# Side-chain choices in a minibinder against a Clostridium FMN reductase-like protein

Phe244 presents its aromatic ring in the middle of a helical, largely hydrophobic patch on the target, an NADPH-dependent FMN reductase-like domain-containing protein from Clostridium. A 63-residue minibinder is modelled against this patch. All structures and outcomes here come from prediction, and none from laboratory measurement.

Target sequence: MKLYKLILYIMEDIDLGKRILIINSSFRKKNTYNVLLQIGQLLKRNNFDFEVINLFDYKIENCLGCRKCVIDGECYLKDDMNYLMKKMIDSSGIILSSPIYVGTISGKLKTMVDRTCMWYHRPELAGKPTLFVATTDATGIKETKKCFENIAVEWGTQRAGFIARSSRNITSPVQERELSQFLKLLNEKKGYYKPSLIEINIFQVQKVLALKTNERDKLFWHDRGWLDKDYYYDCKMNLMKKIFSKAIFRLLYKKV

Starting binder sequence: FTQPEYFKELLRIVLEILRRSGFGRAAIREAAADLIELMRTVMGPDQPDDEREMRQILRDHLA

Structure prediction before any mutation:
């Protein structure tokens, strides 16, 4: 390989590591999409590329609940979900967006999320910053925020903020300060994240399950060096949280 | 473990570790408050009987 081709390859690889994946779950290119375009402009100003995935352009079958992705390590449904999952894994950060329908995230987004149940057991996205975006004509913001935060906890991603727009403020431009946590986590390494007690609890539950119930999961956890850790990565955990993390492991390991 | 019993047992373990590690009463009270809040997050905010029992575990530990 000639030197200039190697340099271009290295530079392309570096640029690929700065790409943000924006998942749009709305069909219409209206309120949600317009908020995402504003966010894209702010990302460009901060030297991040982005890609918008419009979920309605992709075939995503309903999860059948068969658990083959957990047990066998793969899903046998023939659709676009493996492609979408690979793009999420390869991104530097993720933006999940949804209109609020009937008090929560859209059915299309939920259909995609349902297909990721293996990521509870093998957290491919662990430590990845995730920003949440919701739009509504009415209510449901608080409930939708909780839904997004539960997804992040299950995926092991960093909760990097929540941007909401309603009929009251849909015309208010997205401000860069609304992305400040997301940008900080993208730039400042994982060490600035402060996991909650529920996130630490879920980590230790997942670890015990990997150690005691599934060899594929155990190998995944071993390969990442998590089996003797208090969390997925080095981050802001004071001594109290480290003690809490170890206590959860001790309790669960003895009982499982 | 039922969900409430999990949090009570976890509290007992954490309190014992903190006492043996030389933490003061303020840190111990803060740890108990954090575990009550975790229980509220998992089980919902209205758990008065289970919260009372956790506070009793704390009082017994500090006695």
């Amino acid at each position: 390989m000639k030197l200039y081709k190697l340099i271009l390859y290295i530079m392309e690889d570096i640029d690929l590591g700065k790409r943000i994946l924006i998942i749009n779950s709305s069909f219409r290119k209206k309120n949600t999409y317009n908020v995402l375009l504003q966010i894209g402009q702010l990302l460009k100003r901060n030297n991040f590329d982005f890609e918008v995935i419009n979920l309605f352009d992709y075939k995503i079958e309903n999860c059948l609940g068969c658990r083959k992705c957990v047990i066998d390590g793969e899903c046998y449904l023939k659709d676009d979900m493996n492609y979408l999952m690979k793009k999420m894994i390869d991104s530097s950060g993720i933006i999940l967006s949804s209109p609020i329908y009937v008090g929560t995230i859209s059915g299309k987004l939920k259909t995609m999320v349902d297909r990721t149940c293996m990521w509870y057991h093998r957290p491919e996205l662990a430590g990845k910053p995730t920003l949440f975006v919701a739009t509504t004509d009415a209510t449901g913001i608080k409930e939708t925020k909780k839904c997004f935060e539960n997804i992040a906890v299950e995926w092991g991603t960093q909760r990097a903020g929540f941007i909401a727009r309603s009929s009251r403020n849909i015309t208010s431009p997205v401000q860069e300060r609304e992305l400040s946590q997301f940008l900080k986590l993208l730039n400042e390494k994982k060490g600035y994240y402060k996991p909650s007690l529920i996130e630490i609890n879920i980590f230790q539950v997942q670890k015990v399950l990997a150690l005691k119930t599934n060899e594929r999961d155990k190998l995944f956890w071993h390969d990442r060096g998590w089996l003797d850790k208090d969390y997925y990565y080095d981050c802001k955990m004071n001594l109290m949280k480290k003690i809490f993390s170890k206590a959860i492991f001790r309790l669960l390991y003895k009982k499982v | 473990f039922t969900q409430p019993e999990y949090f009570k047992e976890l509290l007992r373990i954490v309190l014992e570790i903190l006492r043996r590690s030389g933490f003061g009463r303020a840190a111990i009270r803060e740890a108990a408050a954090d575990l009550i809040e975790l229980m509220r997050t998992v089980m919902g905010p209205d758990q008065p009987d289970d919260e009372r029992e956790m506070r009793q575990i704390l009082r017994d530990h500090l006695a």

Every mutation is in the binder, and each mutant is compared with the parent sequence, meaning the best design so far.

## 1. Leu35Ile

Leu35Ile leaves computed binding about level, so the parent sequence is kept. Either side chain reaches from helix 2 to the target's Phe244, which suggests that this contact tolerates a change in branching.

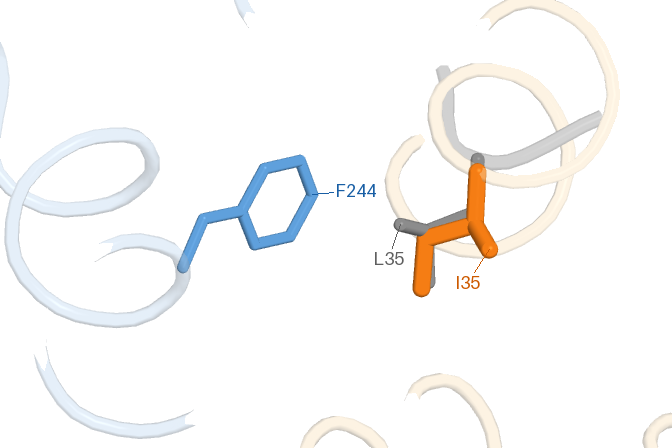
Leu35Ile beside Phe244, with the old side chain in gray, the new one in orange and the target in blue. Here and below, any dashes link polar atoms that lie close in one sampled model; the discussion ignores those that don't recur across predictions.

## 2. Ala31Val

With Ala31Val, computed binding goes down. Ala31, in helix 2, only grazes the target's Met240, and the mutant cannot be placed reliably on the target. Valine may be too bulky here, or its branching may suit the helix less well.

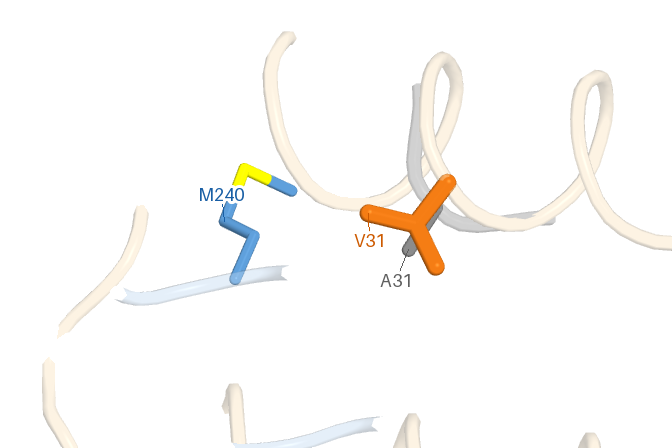
Ala31Val near the target's Met240.

## 3. Phe23Tyr + Leu38Ile

Computed binding goes down for Phe23Tyr + Leu38Ile. In the parent sequence, loop residue Phe23 covers the target's Leu239, Met240 and Ile243, while Leu38 in helix 2 meets the target's Leu197 and Ile198. The mutant has no dependable docked model, and the effect of the added hydroxyl cannot be separated from that of the altered branching.

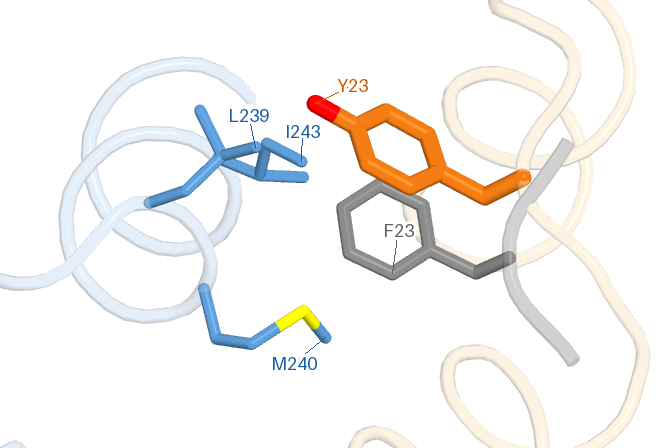
Phe23Tyr with the target's Leu239, Met240 and Ile243.

## 4. Phe1Met

Phe1Met sends computed binding down. The N-terminal ring lies against the target's Leu251 and Lys255, and with methionine the binder's placement becomes uncertain. A flexible chain may be a poor substitute for a flat ring, even though both are hydrophobic.

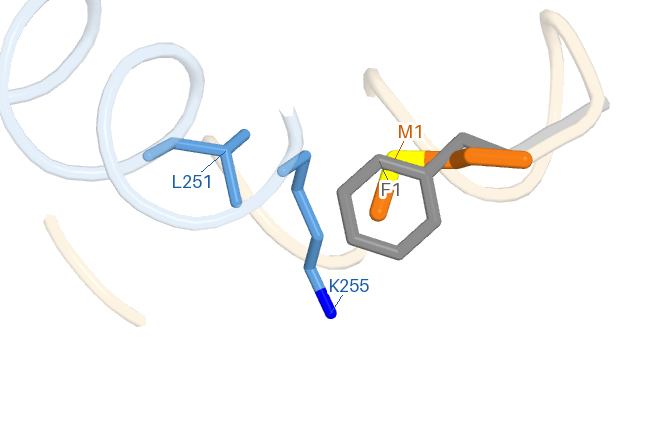
Phe1Met beside the target's Leu251 and Lys255.

## 5. Ile17Asp

Computed binding goes up sharply with Ile17Asp, and this mutant becomes the parent sequence. Isoleucine in helix 1 rests on the target's Ile243, whereas aspartate forms a salt bridge with the target's Arg250. The binder's Leu18 and Leu38 also gain contacts, with the target's Ile243 and Asn201 respectively. The charge pair is the likeliest cause: even on a greasy patch, a position within reach of arginine can be better used by an acid.

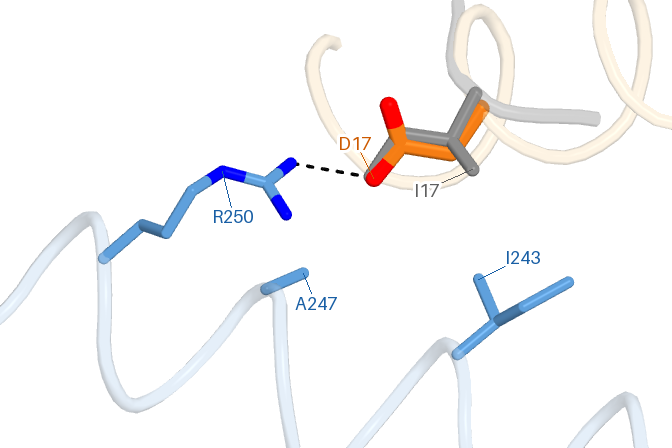
Ile17Asp among the target's Ile243, Ala247 and Arg250.

## 6. Ile13Tyr

Ile13Tyr makes little difference to computed binding and is not carried forward. This helix 1 position keeps its contact with the target's Leu251 while exchanging Ala247 for Arg250, apparently an even trade.

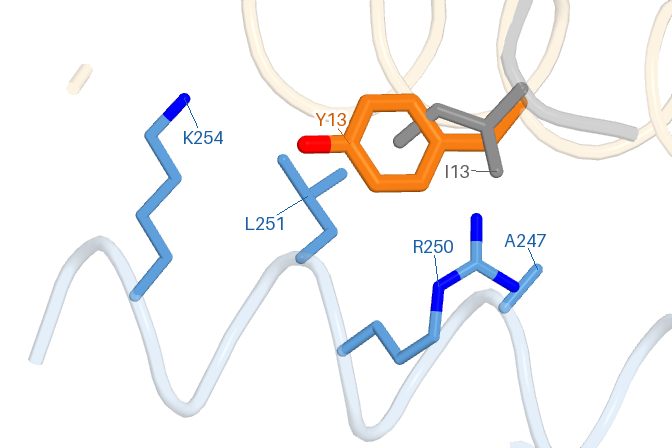
Ile13Tyr with the target's Ala247, Arg250, Leu251 and Lys254.

## 7. Asp34Gly

Under Asp34Gly, computed binding goes down. Aspartate in helix 2 leans on the target's Leu197 and Phe244, while glycine only brushes Leu197. Lost packing may be responsible, as may glycine's tendency to loosen a helix.

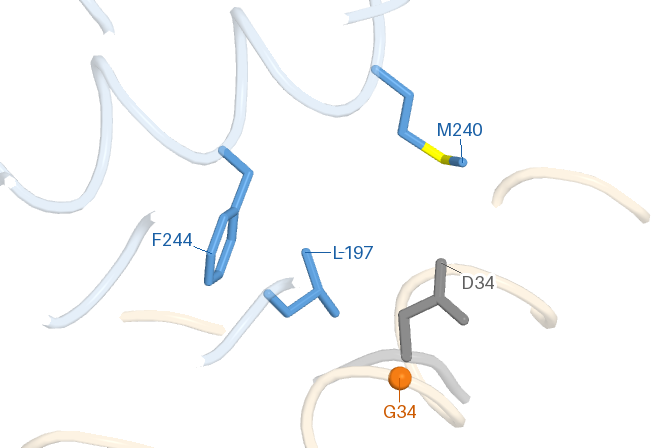
Asp34Gly near the target's Leu197, Met240 and Phe244.

## 8. Phe1Asp

Phe1Asp brings computed binding down. Aspartate gives up the ring's contact with the target's Leu251 and scarcely reaches Lys255, despite their opposite charges. Taken with the methionine mutant, this suggests that the ring itself matters.

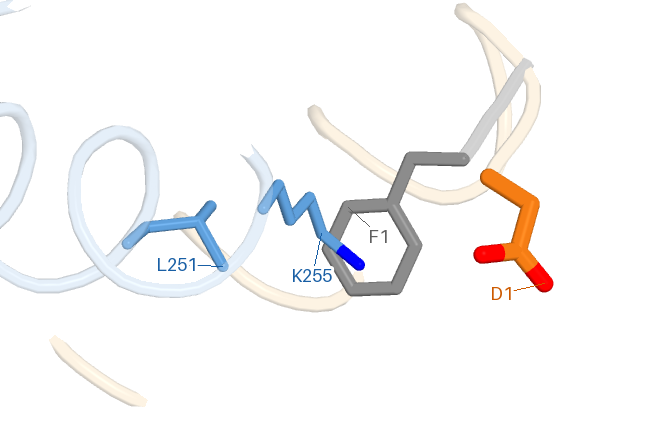
Phe1Asp beside the target's Leu251 and Lys255.

## 9. Asp17Glu + Leu38Phe

For Asp17Glu + Leu38Phe, computed binding goes down. Glutamate loses the salt bridge to the target's Arg250 and merely skims Ile243. Phenylalanine retains leucine's partners on the target, Leu197, Ile198 and Asn201. The broken bridge is a plausible cause, since an acid needs suitable geometry as well as charge, but neither mutation is tested alone.

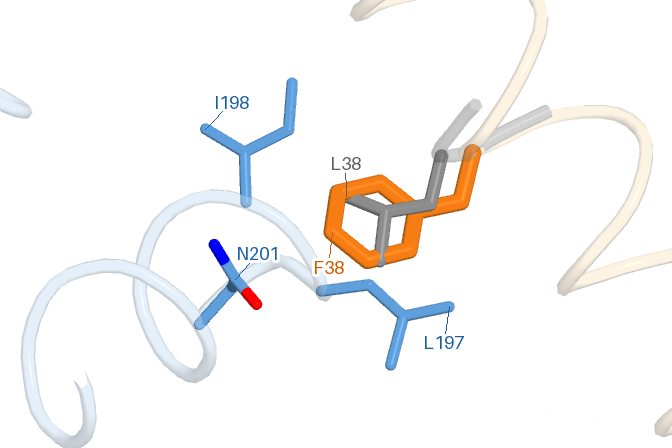
Leu38Phe with the target's Leu197, Ile198 and Asn201.

## 10. Ile13Trp + Leu38Ile

Computed binding goes down steeply with Ile13Trp + Leu38Ile. In the parent sequence, Ile13 touches the target's Ala247 and Leu251, and Leu38 touches its Leu197, Ile198 and Asn201. The mutant yields no trustworthy complex, so its contacts cannot show which mutation is responsible.

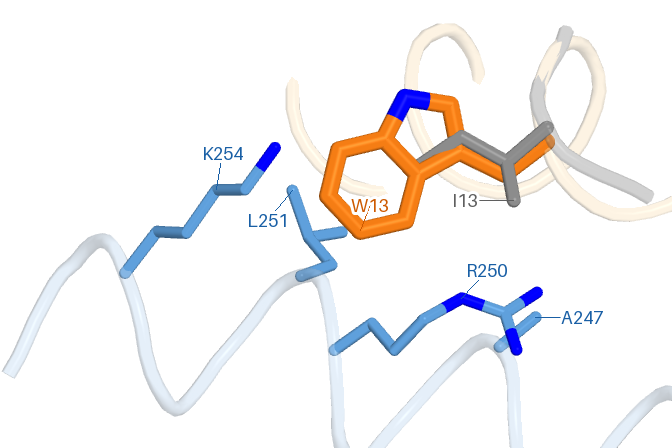
Ile13Trp with the target's Ala247, Arg250, Leu251 and Lys254.

## 11. Leu38Ile

Leu38Ile alone drives computed binding far down. The binder again lacks a reliable placement, so this mutation could account for the losses in mutants 3 and 10. Isoleucine branches closer to the backbone than leucine and may fit poorly against the target's Leu197, Ile198 and Asn201. The same swap is neutral at position 35, so whether a mutation is conservative depends on its surroundings.

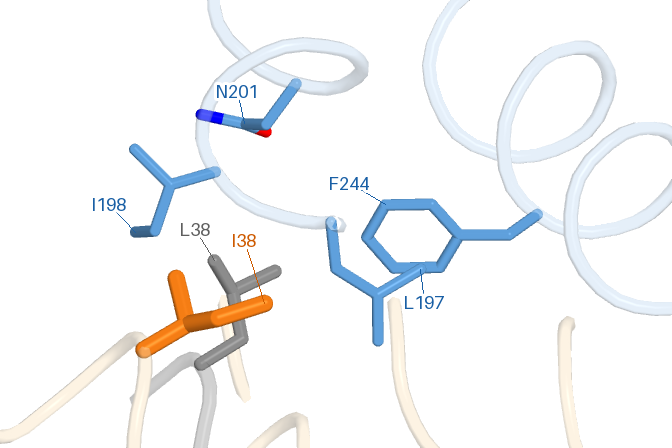
Leu38Ile among the target's Leu197, Ile198, Asn201 and Phe244.

## 12. Ser21Met

With Ser21Met, computed binding goes up, and the mutation joins Asp17 in the parent sequence. Serine in helix 1 hardly reaches the target's Ile243, but methionine settles against it. The longer, nonpolar side chain probably buries surface that serine leaves open.

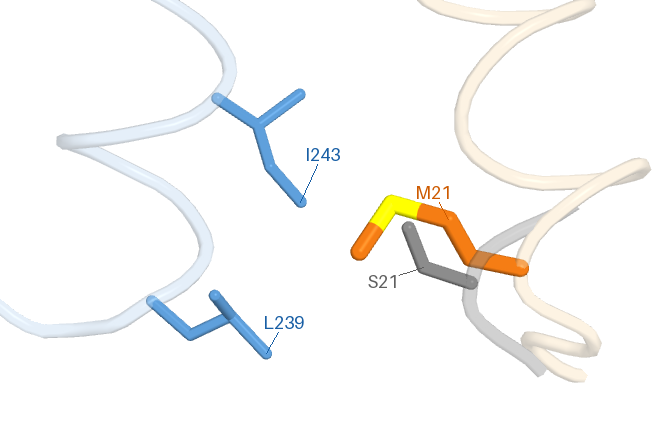
Ser21Met near the target's Leu239 and Ile243.

## 13. Leu10Trp

Leu10Trp takes computed binding a long way down. Leucine in helix 1 sits against the target's Ala247 and Ile248. Tryptophan keeps Ile248, loses Ala247, and reaches Asn201 and Phe244, forming a hydrogen bond to the latter's backbone. Elsewhere, the binder's Tyr6 gains the target's Ile248, while the binder's Thr41 parts from the target's Ile198. The large ring may shift the interface at a cost that its new contacts cannot repay.

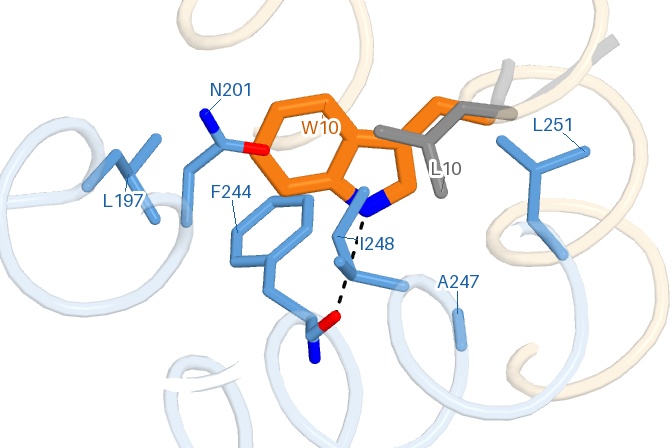
Leu10Trp among the target's Asn201, Phe244, Ala247, Ile248 and their neighbours.

## 14. Tyr6Gly

Computed binding goes down heavily for Tyr6Gly. Tyrosine in helix 1 hydrogen-bonds to the target's Asn201 and lies against Leu251 and Leu252. Glycine can do neither, which probably explains why the mutant finds no convincing position on the target.

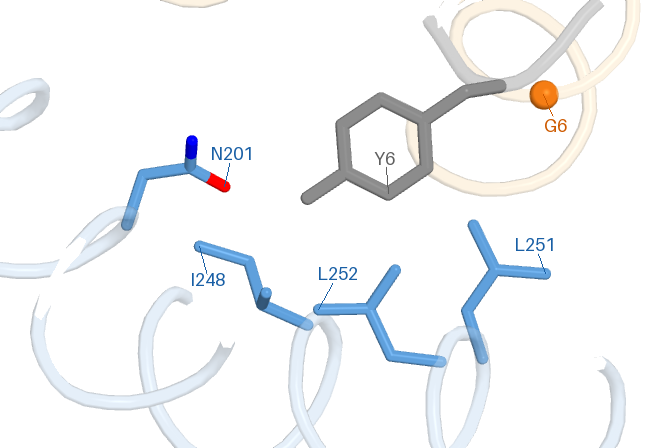
Tyr6Gly with the target's Asn201, Ile248, Leu251 and Leu252.

## 15. Ala31Lys

Ala31Lys pushes computed binding far down. In the current parent sequence Ala31 contacts the target's Phe244, whereas lysine lies on Met240. The binder's Val14 and Asp34 also lose Phe244, although its Leu10 gains that contact, and its Leu18 leaves the target's Ile243. As with valine, the result suggests there is little room here.

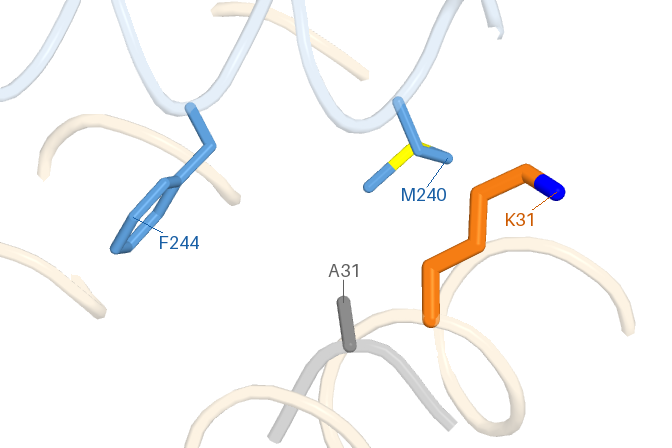
Ala31Lys beside the target's Met240 and Phe244.

## 16. Glu9Tyr + Phe23Pro

With Glu9Tyr + Phe23Pro, computed binding goes down sharply. Beforehand, Glu9 in helix 1 meets the target's Leu251, and Phe23 meets the target's Leu239 and Ile243. The mutant complex is too uncertain to interpret. Proline removes an aromatic ring and constrains the loop, but the tyrosine could also contribute.

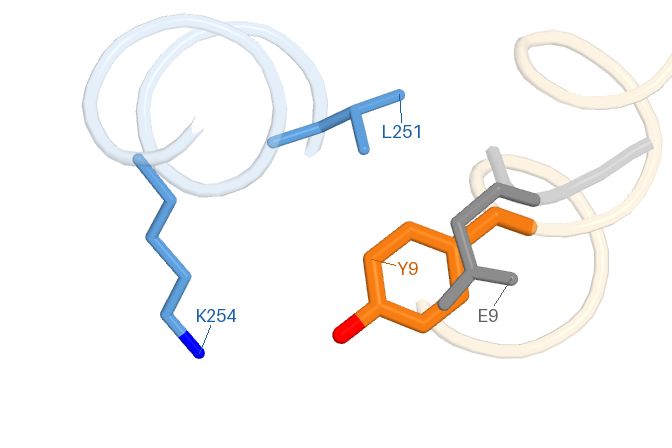
Glu9Tyr near the target's Leu251 and Lys254.

## 17. Leu35Ala + Asp50Leu

Leu35Ala + Asp50Leu sends computed binding far up, and both mutations enter the parent sequence. Alanine still touches the target's Phe244, and position 50, in helix 3, has no consistent target contact before or after. The binder's Leu18 and Phe23 both lose the target's Ile243, so the contacts do not explain the gain. A closer fit around Phe244 or a change within the binder's own fold is possible, but neither mutation can be credited alone.

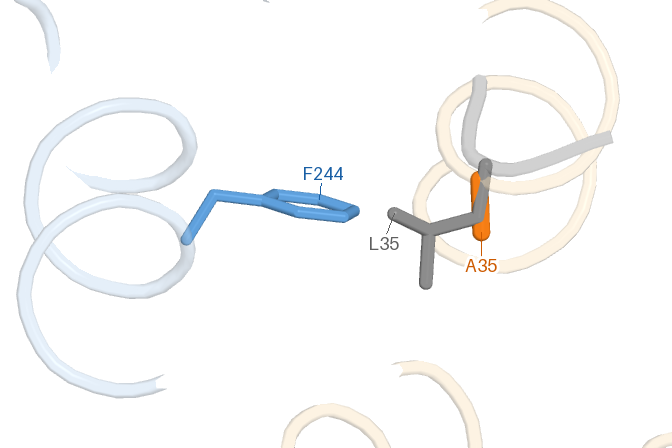
Leu35Ala beside the target's Phe244.

## The resulting design

The best design carries Ile17Asp + Ser21Met + Leu35Ala + Asp50Leu. Its computed binding is far above that of the start, and its interface is predicted with confidence.

Final binder sequence: FTQPEYFKELLRIVLEDLRRMGFGRAAIREAAADAIELMRTVMGPDQPDLEREMRQILRDHLA

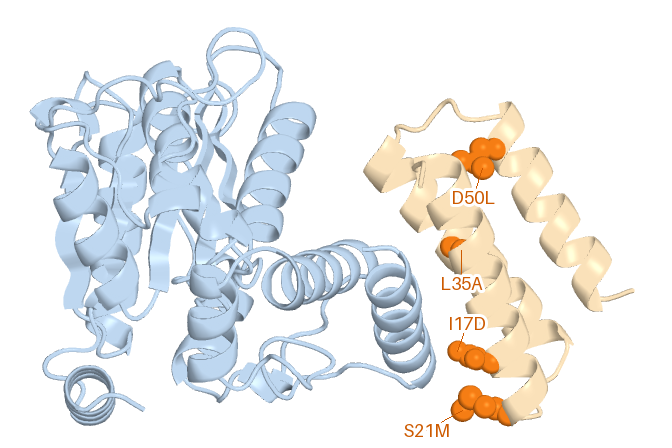
The whole final complex, with the target in pale blue, the binder in pale orange and side chains that differ from the start as orange spheres.

## What this target wants from a binder

The predictions favor a closely fitted hydrophobic face with well-placed polar groups: Asp17 for the target's Arg250, and Tyr6 for its Asn201 and nearby leucines. They also favor leucine at position 38 against the target's Leu197 and Ile198, phenylalanine at position 1 against its Leu251 and Lys255, and methionine at position 21 against its Ile243.

Around the target's Phe244, the preferred binder side chains are small or medium-sized: Leu10, Ala31 and Asp34, alongside the unvaried Val14. Ala35 is favored in combination with Leu50, and position 13 accepts isoleucine or tyrosine. Phe23 is changed only in double mutants, so its own requirements remain open.

The predictions argue against tryptophan at position 10, larger residues at 31, isoleucine at 38, glycine at 6 or 34, and loss of the ring at 1.